# Minibinder variants against a Roseateles plasmid stabilization protein

A phenylalanine on the first helix of the target, a plasmid stabilization protein from Roseateles, touched both of the binder's interface helices in the starting design. Around it lay other nonpolar side chains, a short strand and a border of charged residues.

Target sequence: MNAEISREAFRDLHDILSRIEEDDPIAAERMQKEFFRKFRILECQPGLGTRTLNKGVRALPVKRNYRVLYQSPPPRLIIRRVIHVARHWPEAALPGDADQ

Starting binder, 94 residues: DPNSPLSPPEQFRAIEELYFYQQGVADVALARLRARLGLDPDDEEDDENDPPAVIALKRRAMRAVRASMKYFYDNGGSEAALQEAKRRFAAALQ

Structure prediction before any mutation:
């Protein structure tokens, strides 16, 4: 499949990894590896994540604290957002969740 | 045209390529630093005995990863931006 990352998802990753790096740069490196590993899995298995309330958007867990929100209209895989579960309510306006 | 934006799938591949490039450059830089300090250059794991210089290089490398990826995205996501992002990362580690 042709994987893409949206502007919003790229910013989400940048912000998440920057916050982790401030406390533990090794943990930030491990988390970055995990995100890219999951993205490669989604290219092969786009149905792996669970459906969300937003049409066409699925969520894939990454470790216990993160979820990747993505769409997979063939032949595309589009990473839409990356969210931190413990801070979910400040991110209630996520593009996929807040799509009005 | 190296300044034209790559297509969205090509931009994803460029970011992934940049990430793998950065891992290689950082691994070499860390091994060289450990050797200069008289340490085992093969110690690539999180070691509680890392001296301050090694910790500082790890922090600098991760900061440079974030900066170079942001640079690529902010500068049109082109082939030229990818190559400049690589140069910026390598320079930040030297």
């Amino acid at each position: 499949m042709n994987a893409e990352i949206s502007r919003e998802a790229f910013r989400d990753l940048h912000d998440i990894l920057s916050r982790i790096e401030e406390d533990d740069p090794i943990a930030a490196e491990r988390m970055q590896k995990e995100f890219f590993r999951k993205f490669r899995i989604l290219e092969c298995q786009p149905g792996l994540g669970t459906r969300t309330l937003n049409k066409g958007v699925r969520a894939l867990p990454v470790k216990r604290n993160y979820r990747v929100l993505y769409q997979s209209p063939p032949p595309r895989l589009i990473i839409r957002r990356v969210i931190h579960v413990a801070r979910h309510w400040p991110e209630a306006a996520l593009p996929g969740d807040a799509d009005q | 045209d190296p300044n034209s934006p790559l297509s969205p799938p090509e931009q994803f591949r460029a970011i992934e390529e940049l990430y793998f490039y950065q891992q290689g450059v950082a691994d070499v830089a860390l091994a060289r630093l450990r050797a200069r300090l008289g340490l085992d250059p093969d110690d690539e794991e999180d070691d509680e005995n890392d001296p301050p210089a090694v910790i500082a290089l790890k922090r600098r490398a991760m900061r440079a990863v974030r900066a170079s990826m942001k640079y690529f995205y902010d500068n049109g996501g082109s082939e030229a931006a990818l190559q400049e992002a690589k140069r910026r990362f390598a320079a930040a580690l030297q």

All structures and binding outcomes here were predicted, and none was tested by experiment. Each step applied its mutations to the running best and was compared with it.

## Step 1: R66L

In mutant R66L, predicted target binding was greatly enhanced. On binder helix 2, Arg66 had formed a salt bridge with target Glu21 and a hydrogen bond with Ser18. Leucine gave these up but lay against target His14, Leu17, Ser18 and Glu21, with a backbone hydrogen bond to His14, while binder Arg59 took over the salt bridge. A compact nonpolar side chain probably suited the surface around Leu17. This variant became the running best.

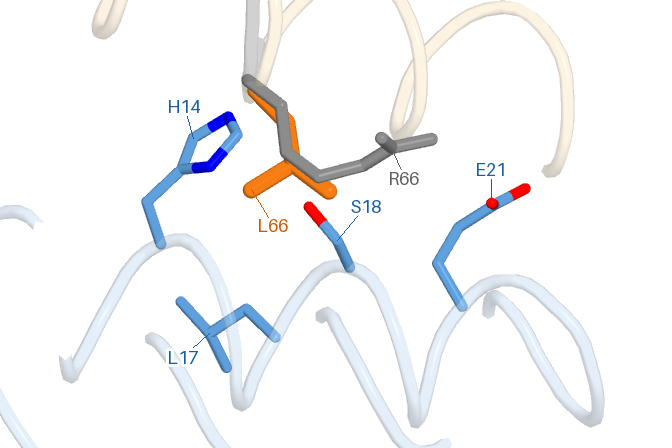
R66L beside target His14, Leu17, Ser18 and Glu21, with the old side chain gray, the new one orange and target residues blue. In every panel, a dashed line is a polar contact in that particular model; only those that persist from model to model count as bonds in the text.

## Step 2: D46H and M62H

The predicted effect of D46H with M62H was strongly unfavorable for binding. Binder loop position 46 had no lasting contact in either form. On helix 2, His62 kept methionine's contacts with target Glu21, Ala28 and Glu29 and hydrogen-bonded to Gln32, but binder Leu66 lost its backbone hydrogen bond. A rigid polar ring may have fitted less well than flexible methionine. Neither mutation was kept.

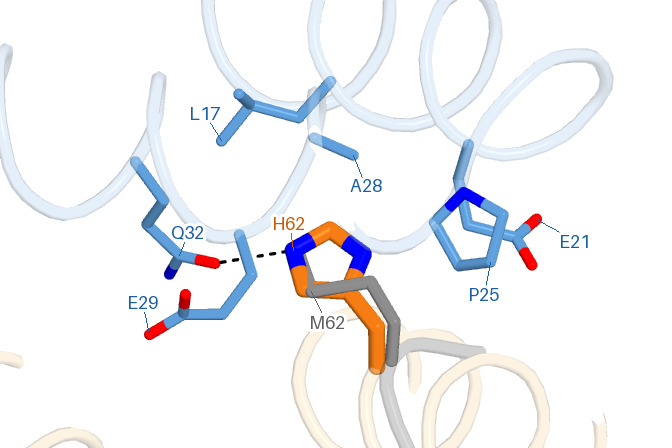
M62H among target Glu21, Ala28, Glu29 and Gln32.

## Step 3: D50E

The modelled grip of the D50E variant neither tightened nor loosened. Binder Asp50, in a loop, had only grazed target Ile26, and glutamate made no lasting contact, so little seemed at stake. Binder Ile15 also slipped off target Phe10 at no evident cost. The running best stood.

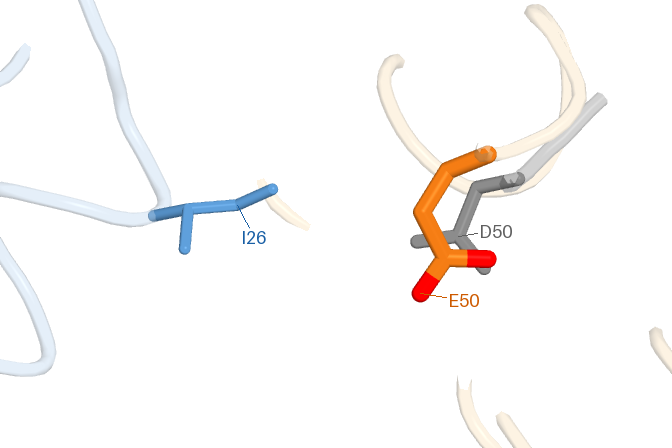
D50E near target Ile26.

## Step 4: D46W and R59Y

With D46W and R59Y present, the binder's hold was predicted to loosen sharply. Binder position 46 again stayed clear of the target. Arg59, on helix 2, had paired with target Glu21 and hydrogen-bonded to the backbone of Glu21 and Glu22, whereas tyrosine merely rested on Pro25 and Ile26. Losing a positive charge at this acidic patch was the likelier cause. Both mutations were dropped.

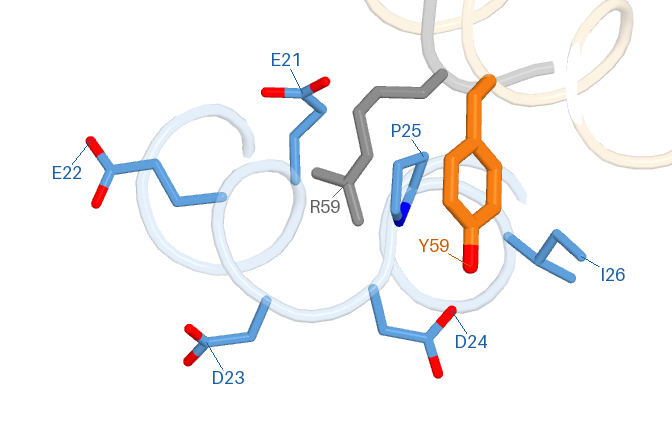
R59Y beside target Glu21, Glu22, Pro25 and Ile26.

## Step 5: E16F and Q23F

Predicted affinity for the E16F and Q23F variant went down steeply. On binder helix 1, Glu16 had touched target Phe36 and sat near the like charge of Glu43, while Gln23 had brushed target Glu29 and Lys33. The variant could not be placed reliably on the target, so contacts could not explain the result. It was set aside.

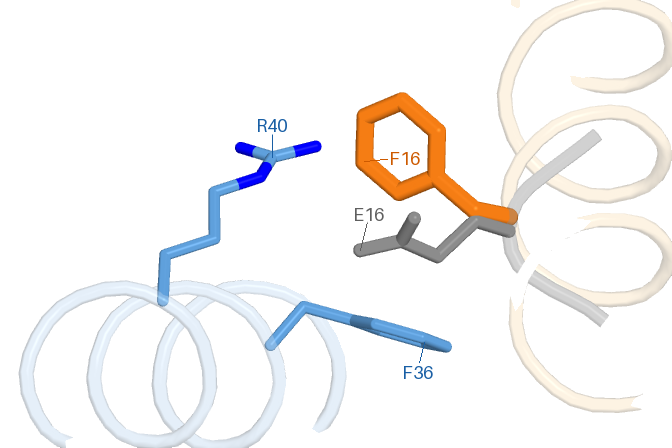
E16F near target Phe36 and Arg40, with the variant laid onto the earlier design's pose.

## Step 6: I15F and Y73F

In the I15F and Y73F mutant, computed target binding was enhanced. On binder helix 1, Phe15 kept isoleucine's contacts with target Phe10 and Phe36 and also reached Ile5 and Leu13. On helix 2, Phe73 stayed on target Phe10, left Arg7 and traded tyrosine's hydrogen bond to the Ile5 backbone for packing against that residue. Binder Phe12 gained target Ile79. The pair probably filled the nonpolar patch more completely, and both joined the running best.

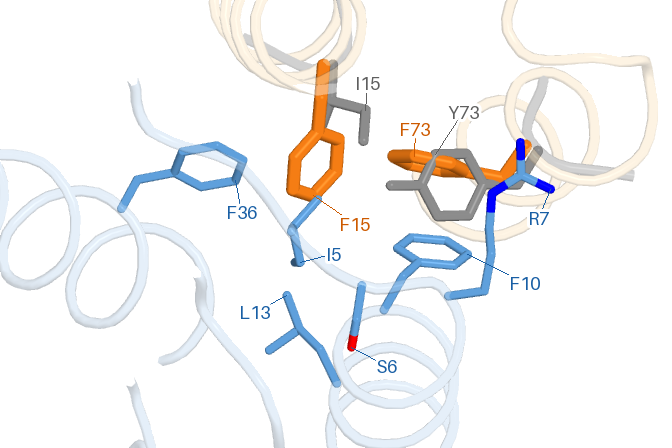
I15F and Y73F with target Ile5, Arg7, Phe10, Leu13 and Phe36.

## Step 7: P9N and M62H

The combination of P9N and M62H was predicted to be highly unfavorable for binding. Early in binder helix 1, Asn9 kept proline's contact with target Asn2, lost Glu4 and hydrogen-bonded to the Ala3 backbone. Binder His62 again bonded to target Gln32, while packing was lost elsewhere at target Ile79 and His14. The new hydrogen bonds apparently did not compensate, and the pair was discarded.

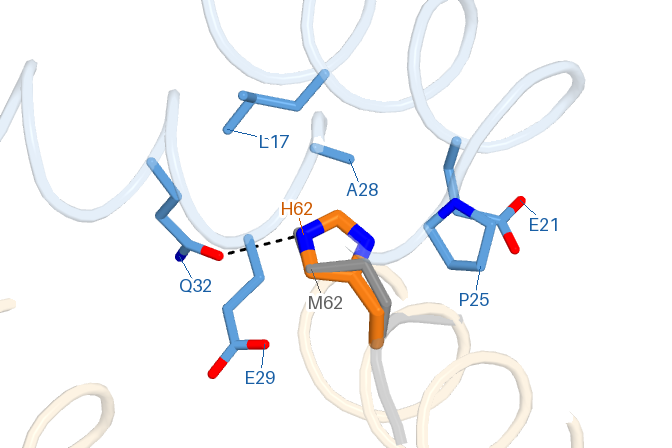
M62H with target Glu21, Ala28, Glu29 and Gln32.

## Step 8: F15I and K58Q

The predicted grip of the F15I and K58Q variant loosened. Back at binder position 15, isoleucine reached only target Phe36, giving up Ile5, Phe10 and Leu13. Gln58 on helix 2 touched target Ile26 as lysine had, which suggested that the missing ring mattered more. The running best retained Phe15 and Lys58.

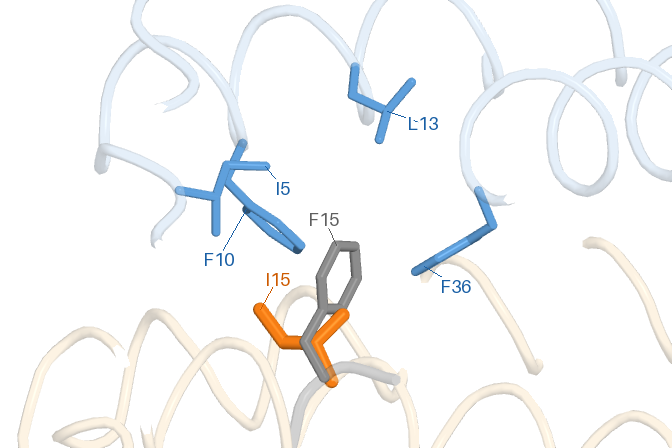
F15I facing target Ile5, Phe10, Leu13 and Phe36.

## Step 9: Y19Q and V65S

With Y19Q and V65S in place, the binder's hold was expected to stay about the same. On helix 1, Gln19 kept tyrosine's contact with target Phe36 but lost Gln32. On helix 2, Ser65 hydrogen-bonded to that same Gln32, which valine had scarcely reached. The changes may have offset each other, and neither was carried forward.

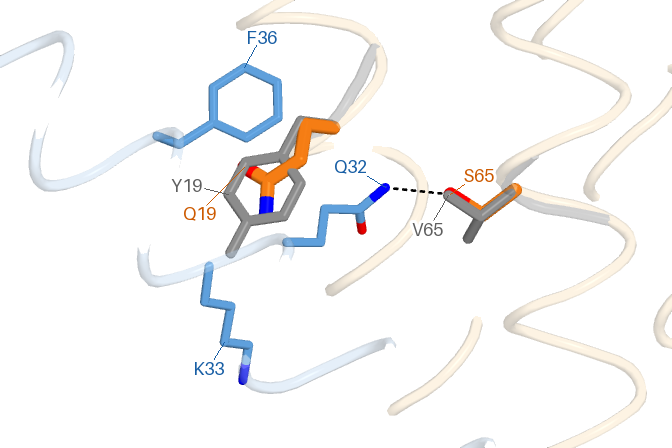
Y19Q and V65S near target Gln32, Lys33 and Phe36.

## Step 10: L66F

Predicted affinity for the L66F variant fell a long way. Binder Phe66 still met target Leu17 and Glu21 but lost leucine's contacts with His14 and Ser18, including the backbone hydrogen bond. Binder Lys58 and Met62 also lost packing. The ring was probably too bulky for helix 2 to sit closely, so Leu66 stayed.

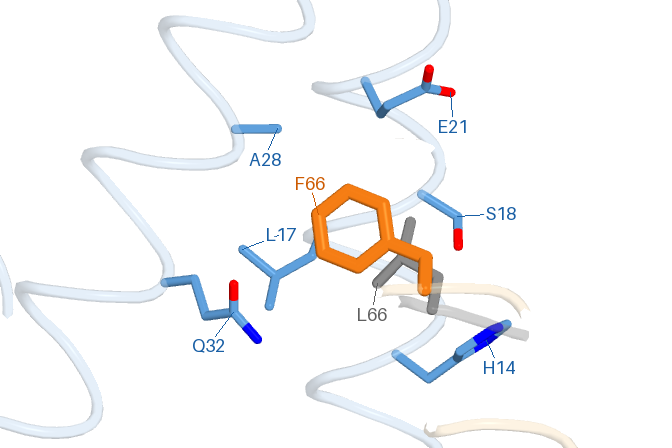
L66F beside target His14, Leu17, Ser18 and Glu21.

## Step 11: G77A

In mutant G77A, modelled target binding was essentially preserved. Gly77, in a binder loop, had made no stable contact, and alanine only skimmed target Arg7. Binder Phe12 lost target Ile79, suggesting that this contact alone was not decisive. The running best was unchanged.

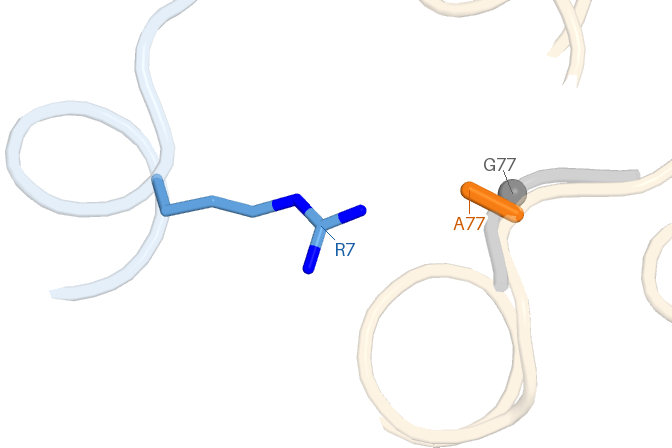
G77A near target Arg7.

## Step 12: P9E and F15L

The computed effect of P9E with F15L was unfavorable for binding. Binder Glu9 lost proline's contact with target Glu4, possibly through charge repulsion. Leu15 kept target Ile5 and Phe36 but fell short of Phe10 and Leu13, and binder Met69 came off Phe36. Either mutation could have been responsible, and neither was kept.

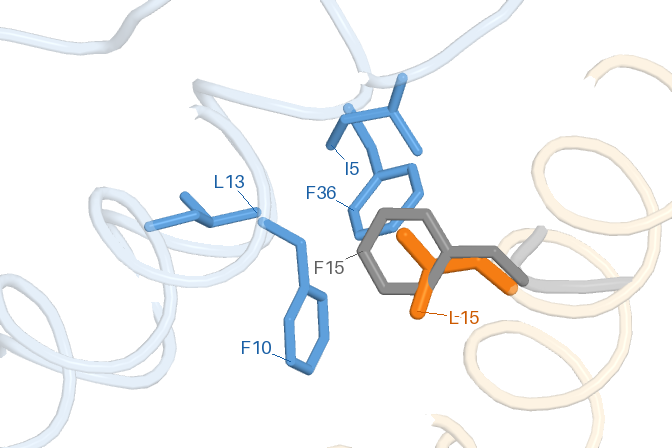
F15L among target Ile5, Phe10, Leu13 and Phe36.

## Step 13: V65Q and K70A

The predicted grip of the V65Q and K70A variant was about level with the running best. On binder helix 2, Gln65 grazed target Gln32 as valine had, and Ala70 touched target Phe10 where lysine had touched His14. Binder Leu66 lost its backbone hydrogen bond, while binder Gln23 gained a hydrogen bond to target Glu29. Gains and losses seemed to balance, and the pair was not adopted.

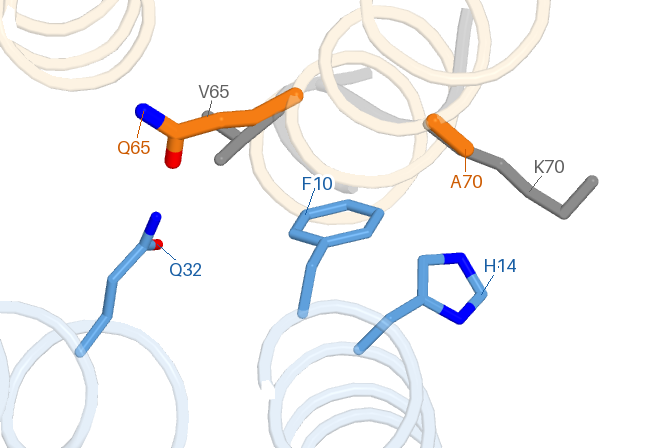
K70A and V65Q with target Phe10, His14 and Gln32.

## Step 14: Y19P

With Y19P present, the binder's hold was predicted to loosen greatly. Proline still touched target Gln32 and Phe36, as tyrosine had, but binder Asp47 lost its salt bridge to target Arg30. Proline lacks the backbone NH that a helix needs for hydrogen bonding, so strain in helix 1 was a plausible cause. Tyr19 remained.

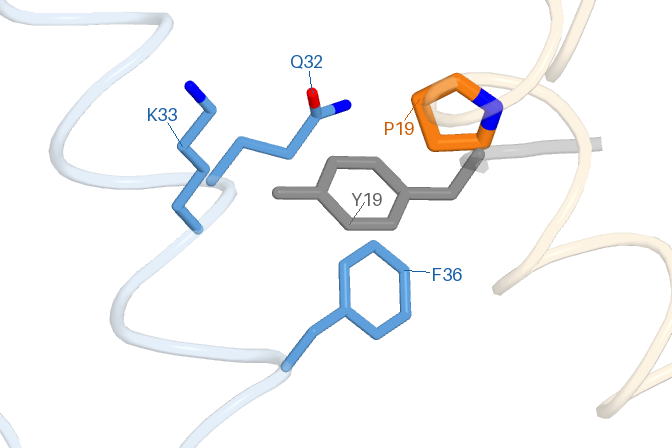
Y19P beside target Gln32, Lys33 and Phe36.

## Step 15: D47H and L66A

Predicted affinity for the D47H and L66A variant dropped sharply. In the binder loop, His47 lost aspartate's salt bridge to target Arg30 and most of its contact with Ile26. Ala66 only brushed target His14 and Ser18, no longer reaching Leu17 or Glu21, and binder Arg59 lost its salt bridge too. Lost packing and lost charge pairing may both have contributed. The variant was discarded.

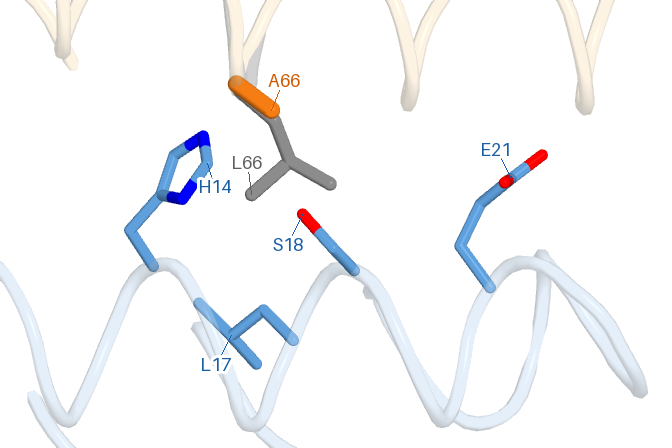
L66A facing target His14, Leu17, Ser18 and Glu21.

## Step 16: Y19D and F73M

In the Y19D and F73M mutant, predicted target binding was greatly diminished. Binder Asp19 hydrogen-bonded to target Gln32 but left Phe36, as did binder Met69. Met73 kept target Phe10 and made a backbone hydrogen bond to Arg7, but lost Ile5. Thinner cover of the nonpolar patch and aspartate's low helix propensity were possible reasons. Neither mutation went forward.

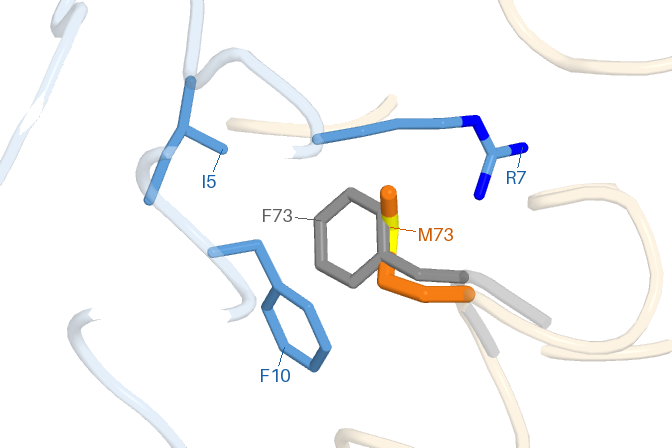
F73M near target Ile5, Arg7 and Phe10.

## Step 17: P9A and F15L

Together, P9A and F15L were computed to be unfavorable for binding. Binder Ala9 made only glancing contact with target Asn2, Ala3 and Glu4, and Leu15 did likewise with Ile5, Phe10 and Phe36. Binder Met69 and Phe73 also lost packing. The smaller side chains probably underfilled the interface, and the running best stood.

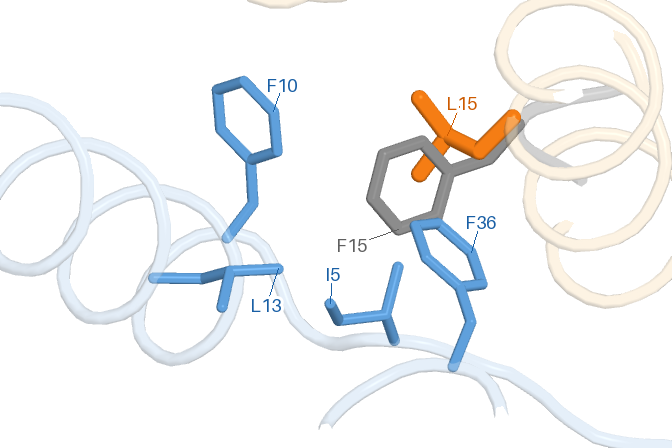
F15L with target Ile5, Phe10, Leu13 and Phe36.

## Step 18: P9L

The modelled grip of the P9L variant loosened. Leucine kept target Asn2 but lost Glu4, and contacts shifted farther away, with binder Met69 moving from target Phe36 to Leu13 and His14. Proline's compact ring, well tolerated at the start of a helix, may have seated the binder against the target strand. Pro9 was retained.

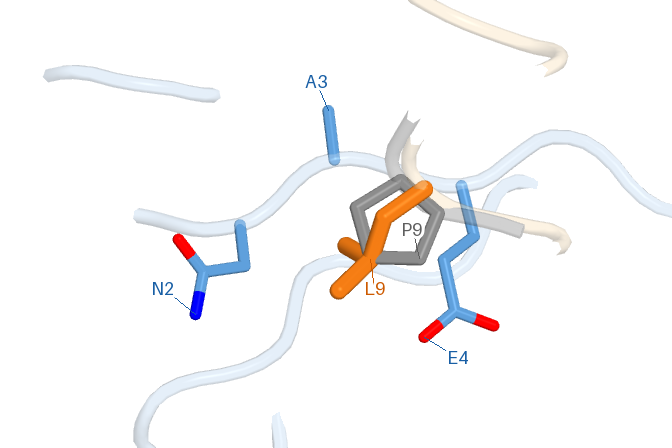
P9L beside target Asn2, Ala3 and Glu4.

## Step 19: F12L and K58M

With F12L and K58M in place, the binder's hold was expected to loosen. On helix 1, Leu12 kept target Ala3, Glu4 and Ile5 but missed Phe39 and Ile79, and binder Phe15 lost Ile5. Met58 met target Ile26 just as lysine had, so the shorter reach at position 12 seemed the likelier cause. Both mutations were dropped.

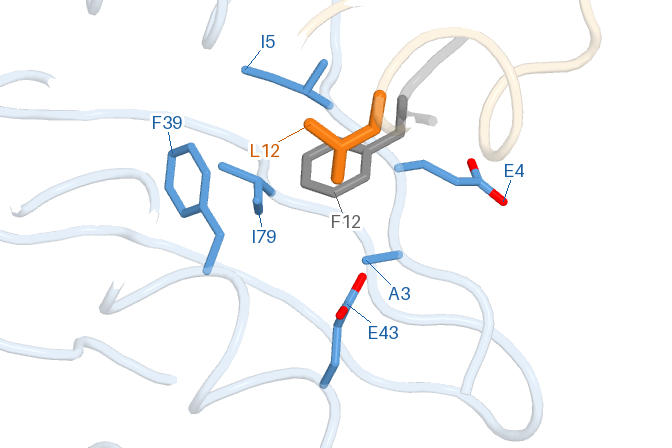
F12L among target Ala3, Glu4, Ile5, Phe39 and Ile79.

## The overall best: R66L, I15F and Y73F

The variant from step 6 was the overall best. It ranked far above the start, and its interface was predicted with confidence.

Final sequence: DPNSPLSPPEQFRAFEELYFYQQGVADVALARLRARLGLDPDDEEDDENDPPAVIALKRRAMRAVLASMKYFFDNGGSEAALQEAKRRFAAALQ

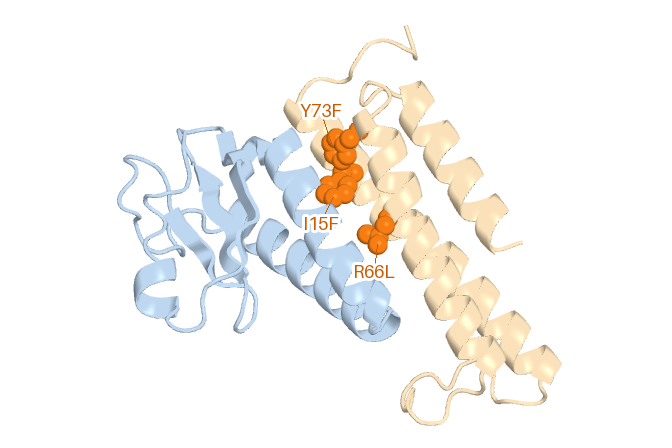
The whole final complex, with the target pale blue, the binder pale orange and the side chains that differ from the start as orange spheres.

## What the predictions favored

The predictions favored aromatic cover of the nonpolar patch formed by target Ile5, Phe10, Leu13, Phe36 and Phe39. Binder Phe12, Phe15 and Phe73 supplied it alongside Met69, although each of those rings was only changed together with another residue. Single mutations gave firmer support to leucine at binder position 66, where it far outranked arginine and phenylalanine, and to proline at position 9, against the target strand.

Around this core, the preferred design had flexible methionine at binder position 62 and complementary charges, with binder Arg59 facing target Glu21 and binder Asp47 facing target Arg30. Binder positions 50, 65, 70 and 77 tolerated the mutations tried, and position 19 accepted glutamine alongside V65S.

The predictions argued against proline within helix 1 at position 19. On the evidence of paired mutations, they also disfavored smaller side chains at binder positions 12, 15 and 66, histidine at 62, loss of either of those charge pairs, Y19D with F73M, and phenylalanines at both 16 and 23.